User: What is the target, and where does the binder sit?

Target: MSVEVKGLGWLKNYLGEGKTIKINGRVKLIELITDLFNEKKEAISRIIKDGKISQSVIILLNGSDARLYNDAQTEITDGDQITIIPVVHGG

Starting nanobody: EVQLVESGGGLVQPGGSLTLSCAASGFTDGIDFMAWYRQAPGKKRELVAVIENSGNTDYMKSVKGRFTISRDNAKNSVYLQMNSLRAEDTAVYYCAAISLRLRVVYWGQGTLVTVSS

Computed backbone of the complex, before any changes:
């Protein structure tokens, strides 16, 4: 079982053109993010804050905002496609 | 709300080219990103290309160098030029508009691209 994770903007420094992540059963989004960034707290804190998806990013699960499901506790399953988009301070 | 209409899909041989168009209408204020997604049979929907208001673009790895996303602000349209098409590019392609403020993704109805001999 696997999931695809892509990141835009600054996230490309960590994810390159994207990552394929092996999973065993159902995992939570927060667990996937923590493992994917290899416990690098600086990157994780820009994505997950206080157990929730940071307001500094939008995370799309198969095109839909993960906050509409269960936020950082959203369950991720085989074949899911995750896109992490920084909310830039340009507006 | 935003309404998105895709066009330009069709049947093409491997190595061929197609241009997809997406016309946006309605209330387009606050749209930060325009994107193309695709969904192949039996697979989940995946991001193909995105263009930001700044003009910055990004592509999925397998299409980089072959596909180009662009836009025409005067026509509220976004385009996907697809070159060197392969069988694995066969999918329904969806135009998407993303509002960061509203945290909403608007979708078109899709246009089918079939790459086959």
């Amino acid at each position: 079982m696997s999931v695809e994770v892509k990141g835009l903007g600054w996230l490309k420094n960590y994810l390159g053109e994207g990552k394929t992540i092996k999973i065993n059963g159902r995992v939570k989004l927060i667990e996937l993010i923590t493992d994917l960034f290899n416990e690098k707290k600086e990157a994780i804190s820009r994505i997950i804050k206080d157990g929730k998806i940071s307001q500094s990013v939008i995370i799309l699960l198969n095109g839909s905002d993960a906050r509409l499901y269960n936020d950082a506790q959203t369950e991720i399953t085989d074949g899911d496609q995750i896109t992490i988009i920084p909310v830039v301070h340009g507006g | 709300e935003v309404q998105l209409v895709e066009s330009g899909g069709g049947l093409v041989q491997p190595g061929g080219s197609l241009t997809l168009s997406c016309a946006a209408s309605g209330f387009t204020d606050g749209i930060d990103f325009m994107a193309w997604y695709r969904q192949a049979p039996g697979k989940k929907r995946e991001l193909v290309a995105v263009i930001e208001n700044s003009g910055n673009t990004d592509y999925m790895k397998s299409v980089k160098g072959r596909f180009t996303i662009s836009r025409d602000n005067a026509k509220n349209s976004v385009y996907l030029q697809m070159n060197s098409l392969r069988a694995e590019d066969t999918a329904v392609y969806y135009c998407a508009a993303i509002s960061l403020r509203l945290r909403v993704v608007y979708w078109g109805q899709g246009t089918l691209v079939t790459v086959s001999s």

Expert: The target is the molybdopterin synthase sulfur carrier subunit from Candidatus Marsarchaeota. With each chain numbered sequentially, its site includes hydrophobic L8, I58, L60, I85 and V87, and charged K6, K12, E17, R67 and D80. All structures and effects described here are computed predictions, not measurements.

User: What does D58→M + L100→M do?

Expert: D58 in CDR2 forms a salt bridge with target K12, while L100 in CDR3 grazes target I58, I85, P86 and V87. Predicted binding is reduced. M58 rests against target K6, L8 and K12, and M100 against target I58, P86 and V87, but this packing may not repay the lost charge pair.

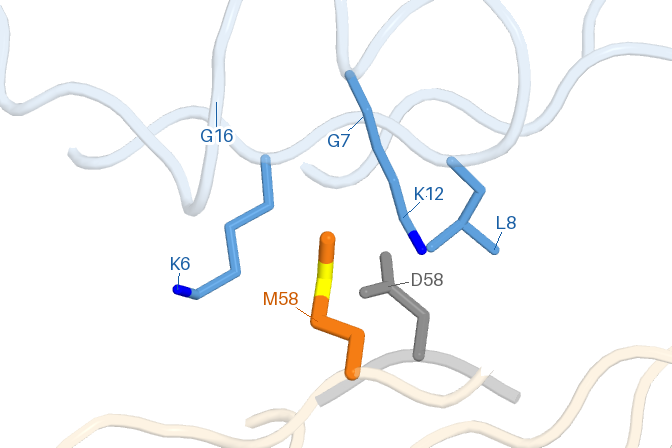
D58→M near target K6, L8 and K12, with the old side chain gray, the new one orange and target residues blue. Throughout, dashed lines are the polar contacts of just the one model drawn; only those that persist from model to model count as bonds in the text.

User: And I98→F?

Expert: I98 in CDR3 lightly contacts target L60 and I85. The mutation is predicted to weaken binding. Phenylalanine packs against both, so the contacts alone do not explain the loss.

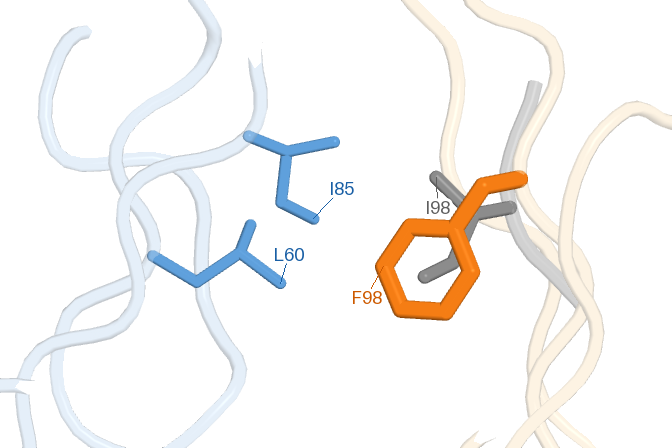
I98→F beside target L60 and I85.

User: What about L100→I + R103→V?

Expert: L100 makes only glancing contacts, while R103, also in CDR3, hydrogen-bonds to the target backbone at Q55 and V57 and lies against target I58 and R67. Predicted binding is greatly reduced, and no reliable pose emerges. Valine's side chain cannot make those hydrogen bonds, though either mutation could contribute.

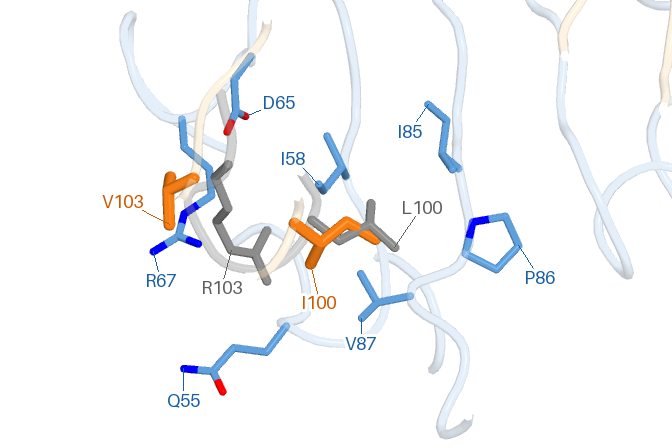
L100→I + R103→V overlaid on the earlier pose, near target Q55, I58 and V87.

User: How does V50→Y + R101→A fare?

Expert: V50 in CDR2 brushes target L8, and R101 in CDR3 has no steady partner. The pair is predicted to diminish binding. Y50 meets target L8 and hydrogen-bonds to target K12, and binder L100 gains target I85, which leaves the decline unexplained.

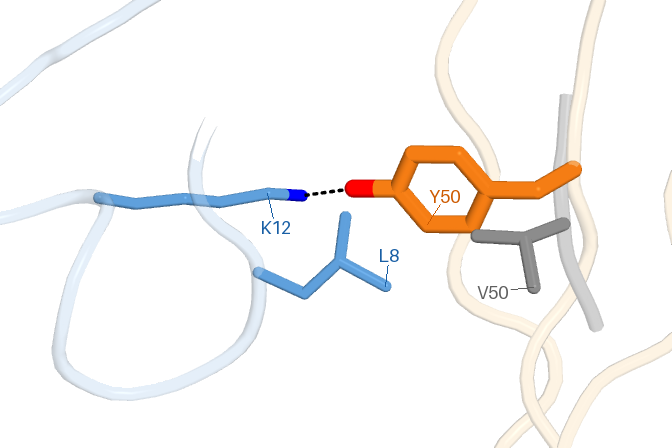
V50→Y beside target L8 and K12.

User: What happens with R103→Y?

Expert: This replaces the arginine bonded to target Q55 and V57. It is predicted to destabilize the complex severely, leaving the pose uncertain. An aromatic ring probably cannot reproduce arginine's flexible reach and multiple hydrogen-bond donors.

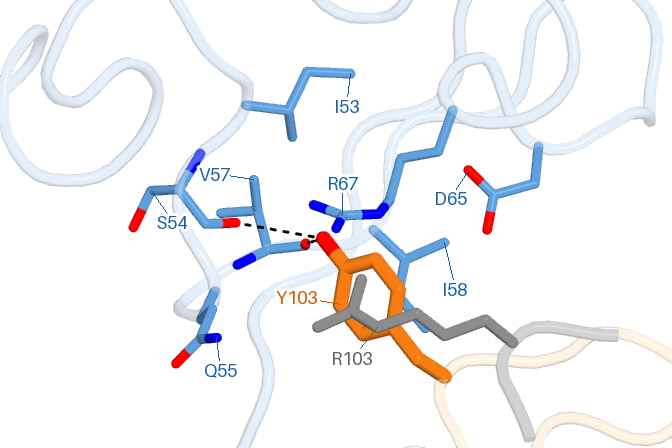
R103→Y near target Q55, V57 and R67.

User: And D32→N?

Expert: D32 in CDR1 has no lasting target contact. Predicted binding is improved, making this the best design so far and the base for what follows. Asparagine removes a negative charge but also finds no partner, so direct contacts do not explain the gain.

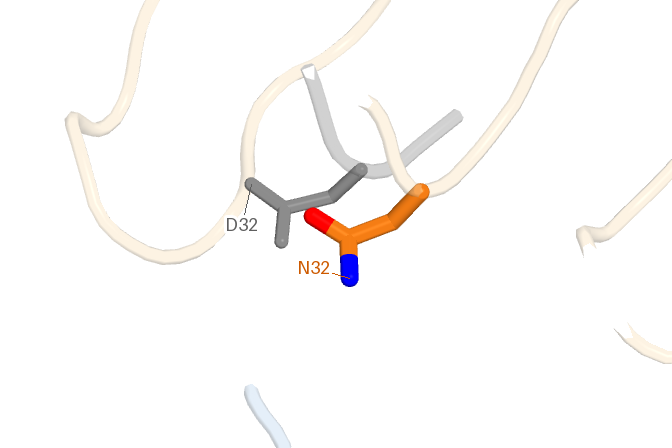
D32→N, with no target residue close enough to draw.

User: What does F33→R + I98→A do?

Expert: F33 in CDR1 sits against target L8 and I85, and I98 skims target L60 and I85. The variant is predicted to weaken binding sharply and has no dependable pose. Adding charge and removing bulk probably both suit this hydrophobic patch poorly.

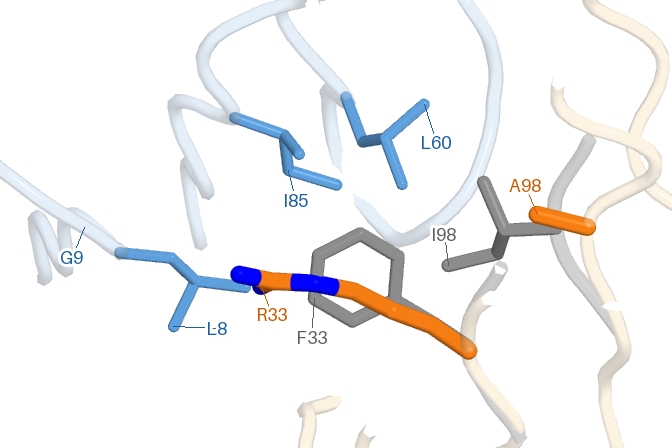
F33→R + I98→A overlaid on the earlier pose, near target L8, L60 and I85.

User: How about S99→N?

Expert: S99 in CDR3 just reaches target I58. Predicted binding is essentially unchanged, and serine stays. Binder L100 picks up target I85, but N99 has no steady contact, suggesting a peripheral position.

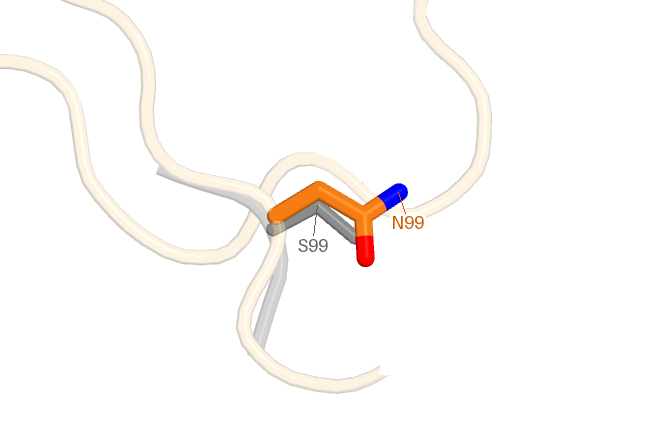
S99→N, with no target residue near enough to show.

User: And L100→I + R103→T?

Expert: L100 now touches target V87, while R103 engages target Q55, V57, I58 and R67. These mutations are predicted to diminish binding greatly. I100 contacts target I58 and V87, T103 only grazes target D65 and R67, and binder E46 loses target Q81. The missing backbone hydrogen bonds are a likely cause.

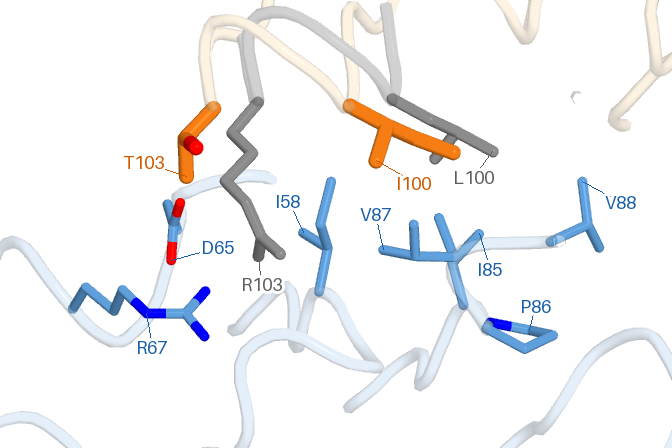
L100→I + R103→T near target I58, D65, R67 and V87.

User: What about T57→Y + D58→P?

Expert: T57 in CDR2 brushes target K12, and D58 here forms salt bridges with target K6 and K12. Predicted binding is much reduced, with no trustworthy pose. Proline removes the charge and may distort the backbone, though tyrosine's share is unknown.

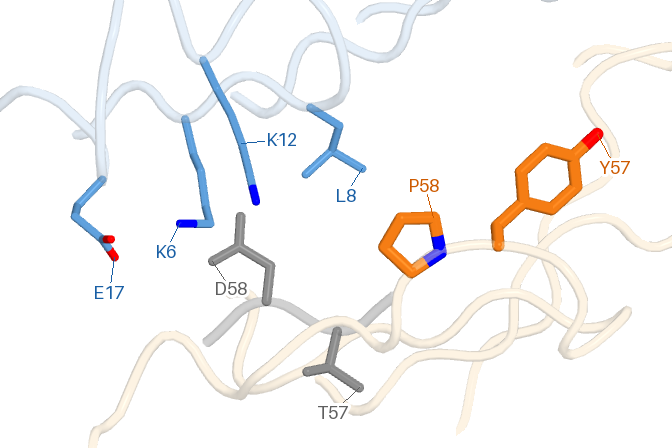
T57→Y + D58→P overlaid on the earlier pose, near target K6 and K12.

User: What does L100→G do?

Expert: Leucine rests on target V87. Removing its side chain is predicted to weaken binding. Glycine hardly reaches target V87 and V88. Binder R103 trades packing on target I58 for a hydrogen bond to target R67, and binder R45 loses its bond to target N62. Leucine may help steady the loop.

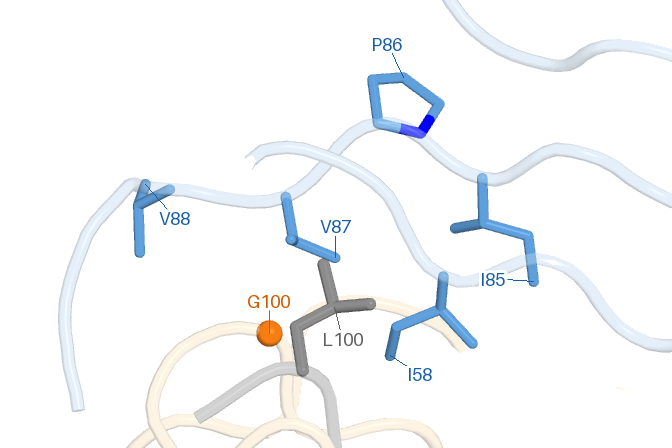
L100→G near target I58, V87 and V88.

User: And R103→N?

Expert: R103 reaches the target backbone at Q55 and V57. Asparagine is predicted to destabilize the complex greatly, and the binder cannot be placed reliably. It can donate hydrogen bonds but is probably too short to make these.

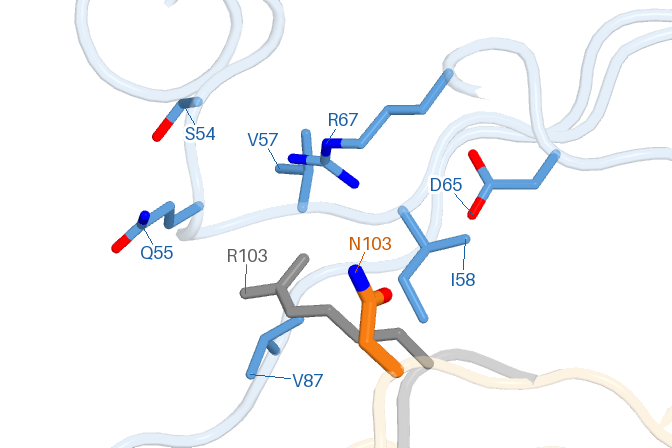
R103→N near target Q55, V57 and I58.

User: How does D58→Q + V105→S fare?

Expert: D58 pairs with target K6 and K12, and V105 in CDR3 leans on target L60. Predicted binding is sharply reduced, without a clear pose. Lost charge pairing and lost hydrophobic contact could each contribute.

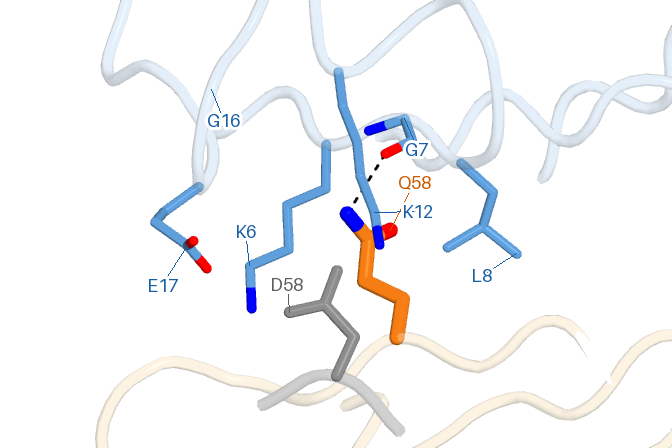
D58→Q near target K6, K12 and E17.

User: What about F33→Y + D58→P?

Expert: F33 covers target L8 and I85, while D58 bridges the two target lysines. The combination is predicted to diminish binding severely, and its pose is unresolved. Proline is a suspect, since both variants carrying it fare badly, but neither isolates it.

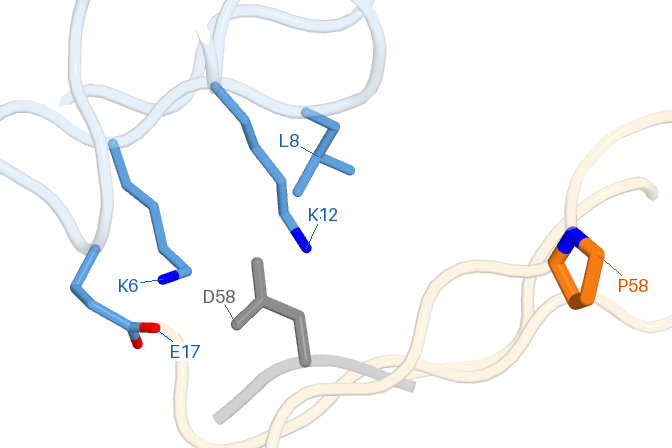
D58→P overlaid on the earlier pose, near target K6 and K12.

User: And D58→E?

Expert: The aspartate pairs with target K6 and K12, close to target E17. Predicted binding is greatly reduced despite the conserved charge. Glutamate bridges to target K12 and touches target L8 but lets go of K6. Hydrogen bonds from binder R45 to target N62 and binder Y59 to target K6 also vanish, so the extra length may shift the interface.

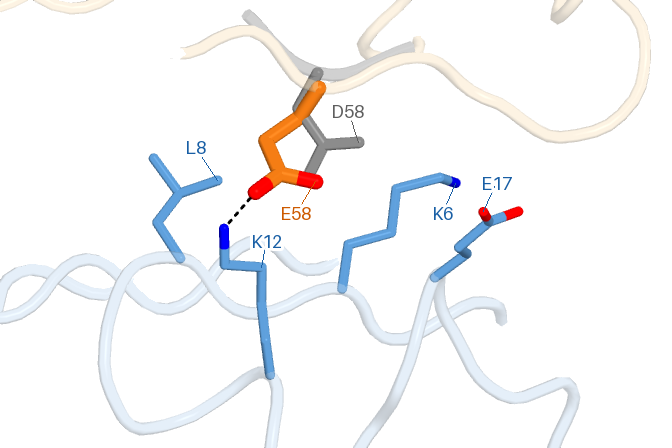
D58→E near target K6, L8 and K12.

User: What does F33→M do?

Expert: The ring contacts target L8 and I85. Methionine is predicted to strengthen binding and joins D32→N in the best design so far. It keeps only the I85 contact, so the gain may reflect an easier fit for a slimmer hydrophobic side chain.

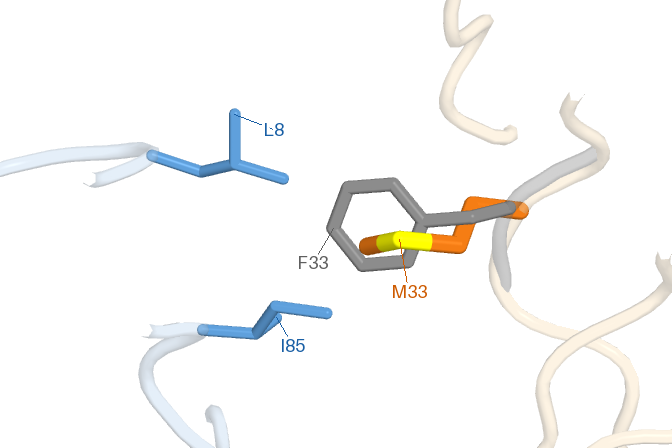
F33→M beside target L8 and I85.

User: How about R103→E?

Expert: R103 bonds to target Q55 and V57 while lying near the like charge of target R67. Reversing its charge is predicted to weaken binding greatly. E103 forms a salt bridge with R67 and still touches target I58, but the backbone bonds go, and binder K61 loses target E17. Those bonds apparently matter more than matching the nearby charge.

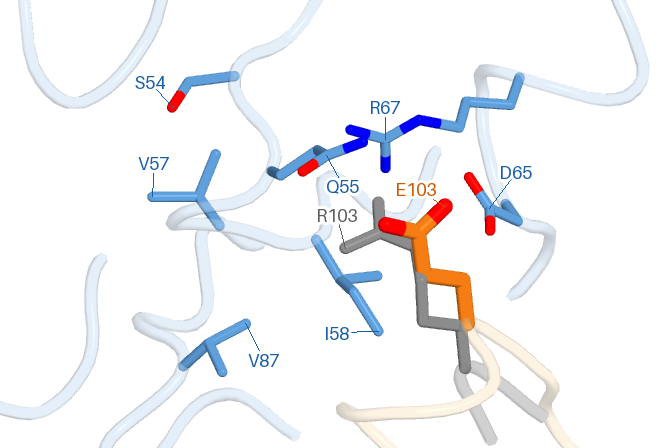
R103→E near target Q55, V57 and R67.

User: And V105→Y?

Expert: Valine sits against target L60. Predicted binding is reduced. Tyrosine contacts target I58, L60 and D65, hydrogen-bonding to D65, while binder L100 moves from target V87 to I58 and I85. The larger ring may push CDR3 into a poorer arrangement.

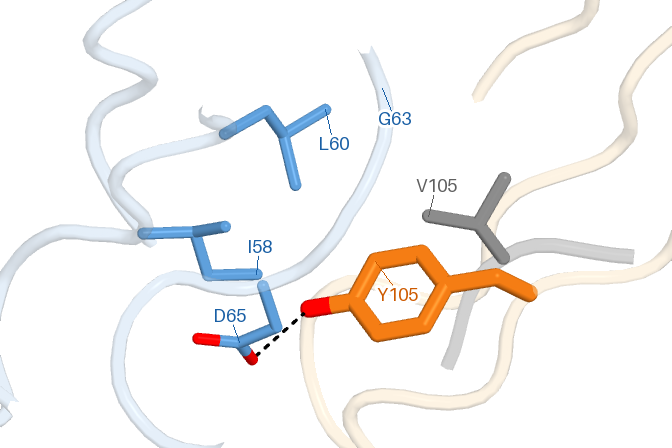
V105→Y near target I58, L60 and D65.

User: What about M33→I + N56→D?

Expert: M33 touches target I85, and N56 in CDR2 has no steady partner. The pair is predicted to boost binding and is kept. I33 retains I85, and D56 remains unpartnered. Binder K44 gains a hydrogen bond to the backbone of target D78, and binder R45 one to target S64, while some packing on target L8, E17 and Q81 is lost. The framework may seat better, but neither mutation can be credited alone.

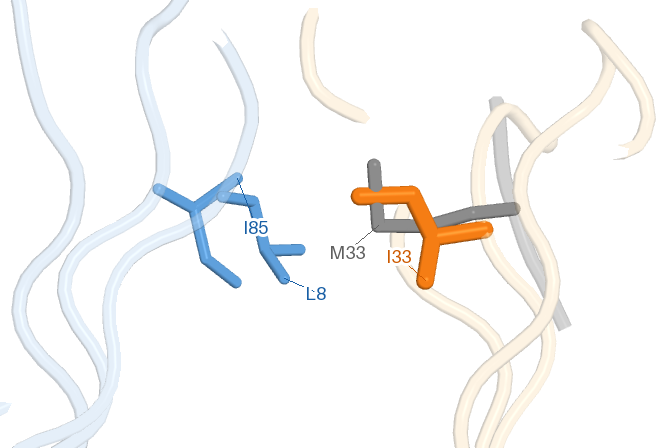
M33→I beside target L8 and I85.

User: Which design is best overall?

Expert: It carries D32→N + F33→I + N56→D, with a confidently modelled interface and greatly improved predicted binding over the start.

Its sequence: EVQLVESGGGLVQPGGSLTLSCAASGFTDGINIMAWYRQAPGKKRELVAVIENSGDTDYMKSVKGRFTISRDNAKNSVYLQMNSLRAEDTAVYYCAAISLRLRVVYWGQGTLVTVSS

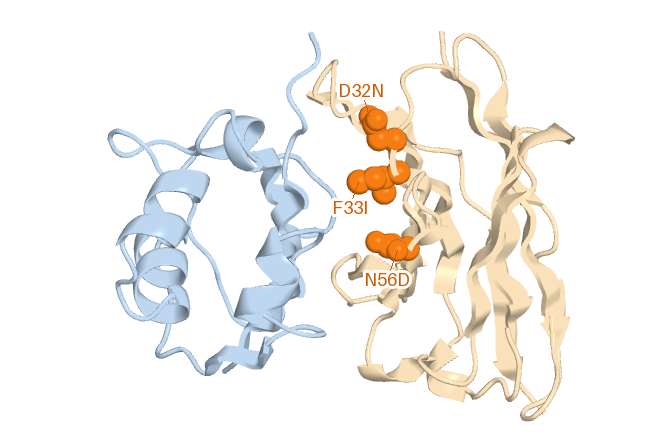
The final complex, with the target pale blue, the binder pale orange and side chains that differ from the start as orange spheres.

User: What does this target want from a binder?

Expert: The predictions favor two precise polar anchors: a short aspartate at binder position 58, facing target K6 and K12, and a long arginine at 103, reaching the target backbone around Q55. They also favor aliphatic side chains on the hydrophobic surface, with binder I33, V50, L100 and V105 meeting target I85, L8, V87 and L60 respectively. Framework K44 and K64 pair with target D80 and E17, R45 bonds to target N62 and S64, and Y37 and W107 cover target G63.

They argue against replacing either anchor, even conservatively, stripping the side chain from position 100, or putting aromatic bulk at 98 or 105. Extra contacts alone do not ensure better predicted binding here.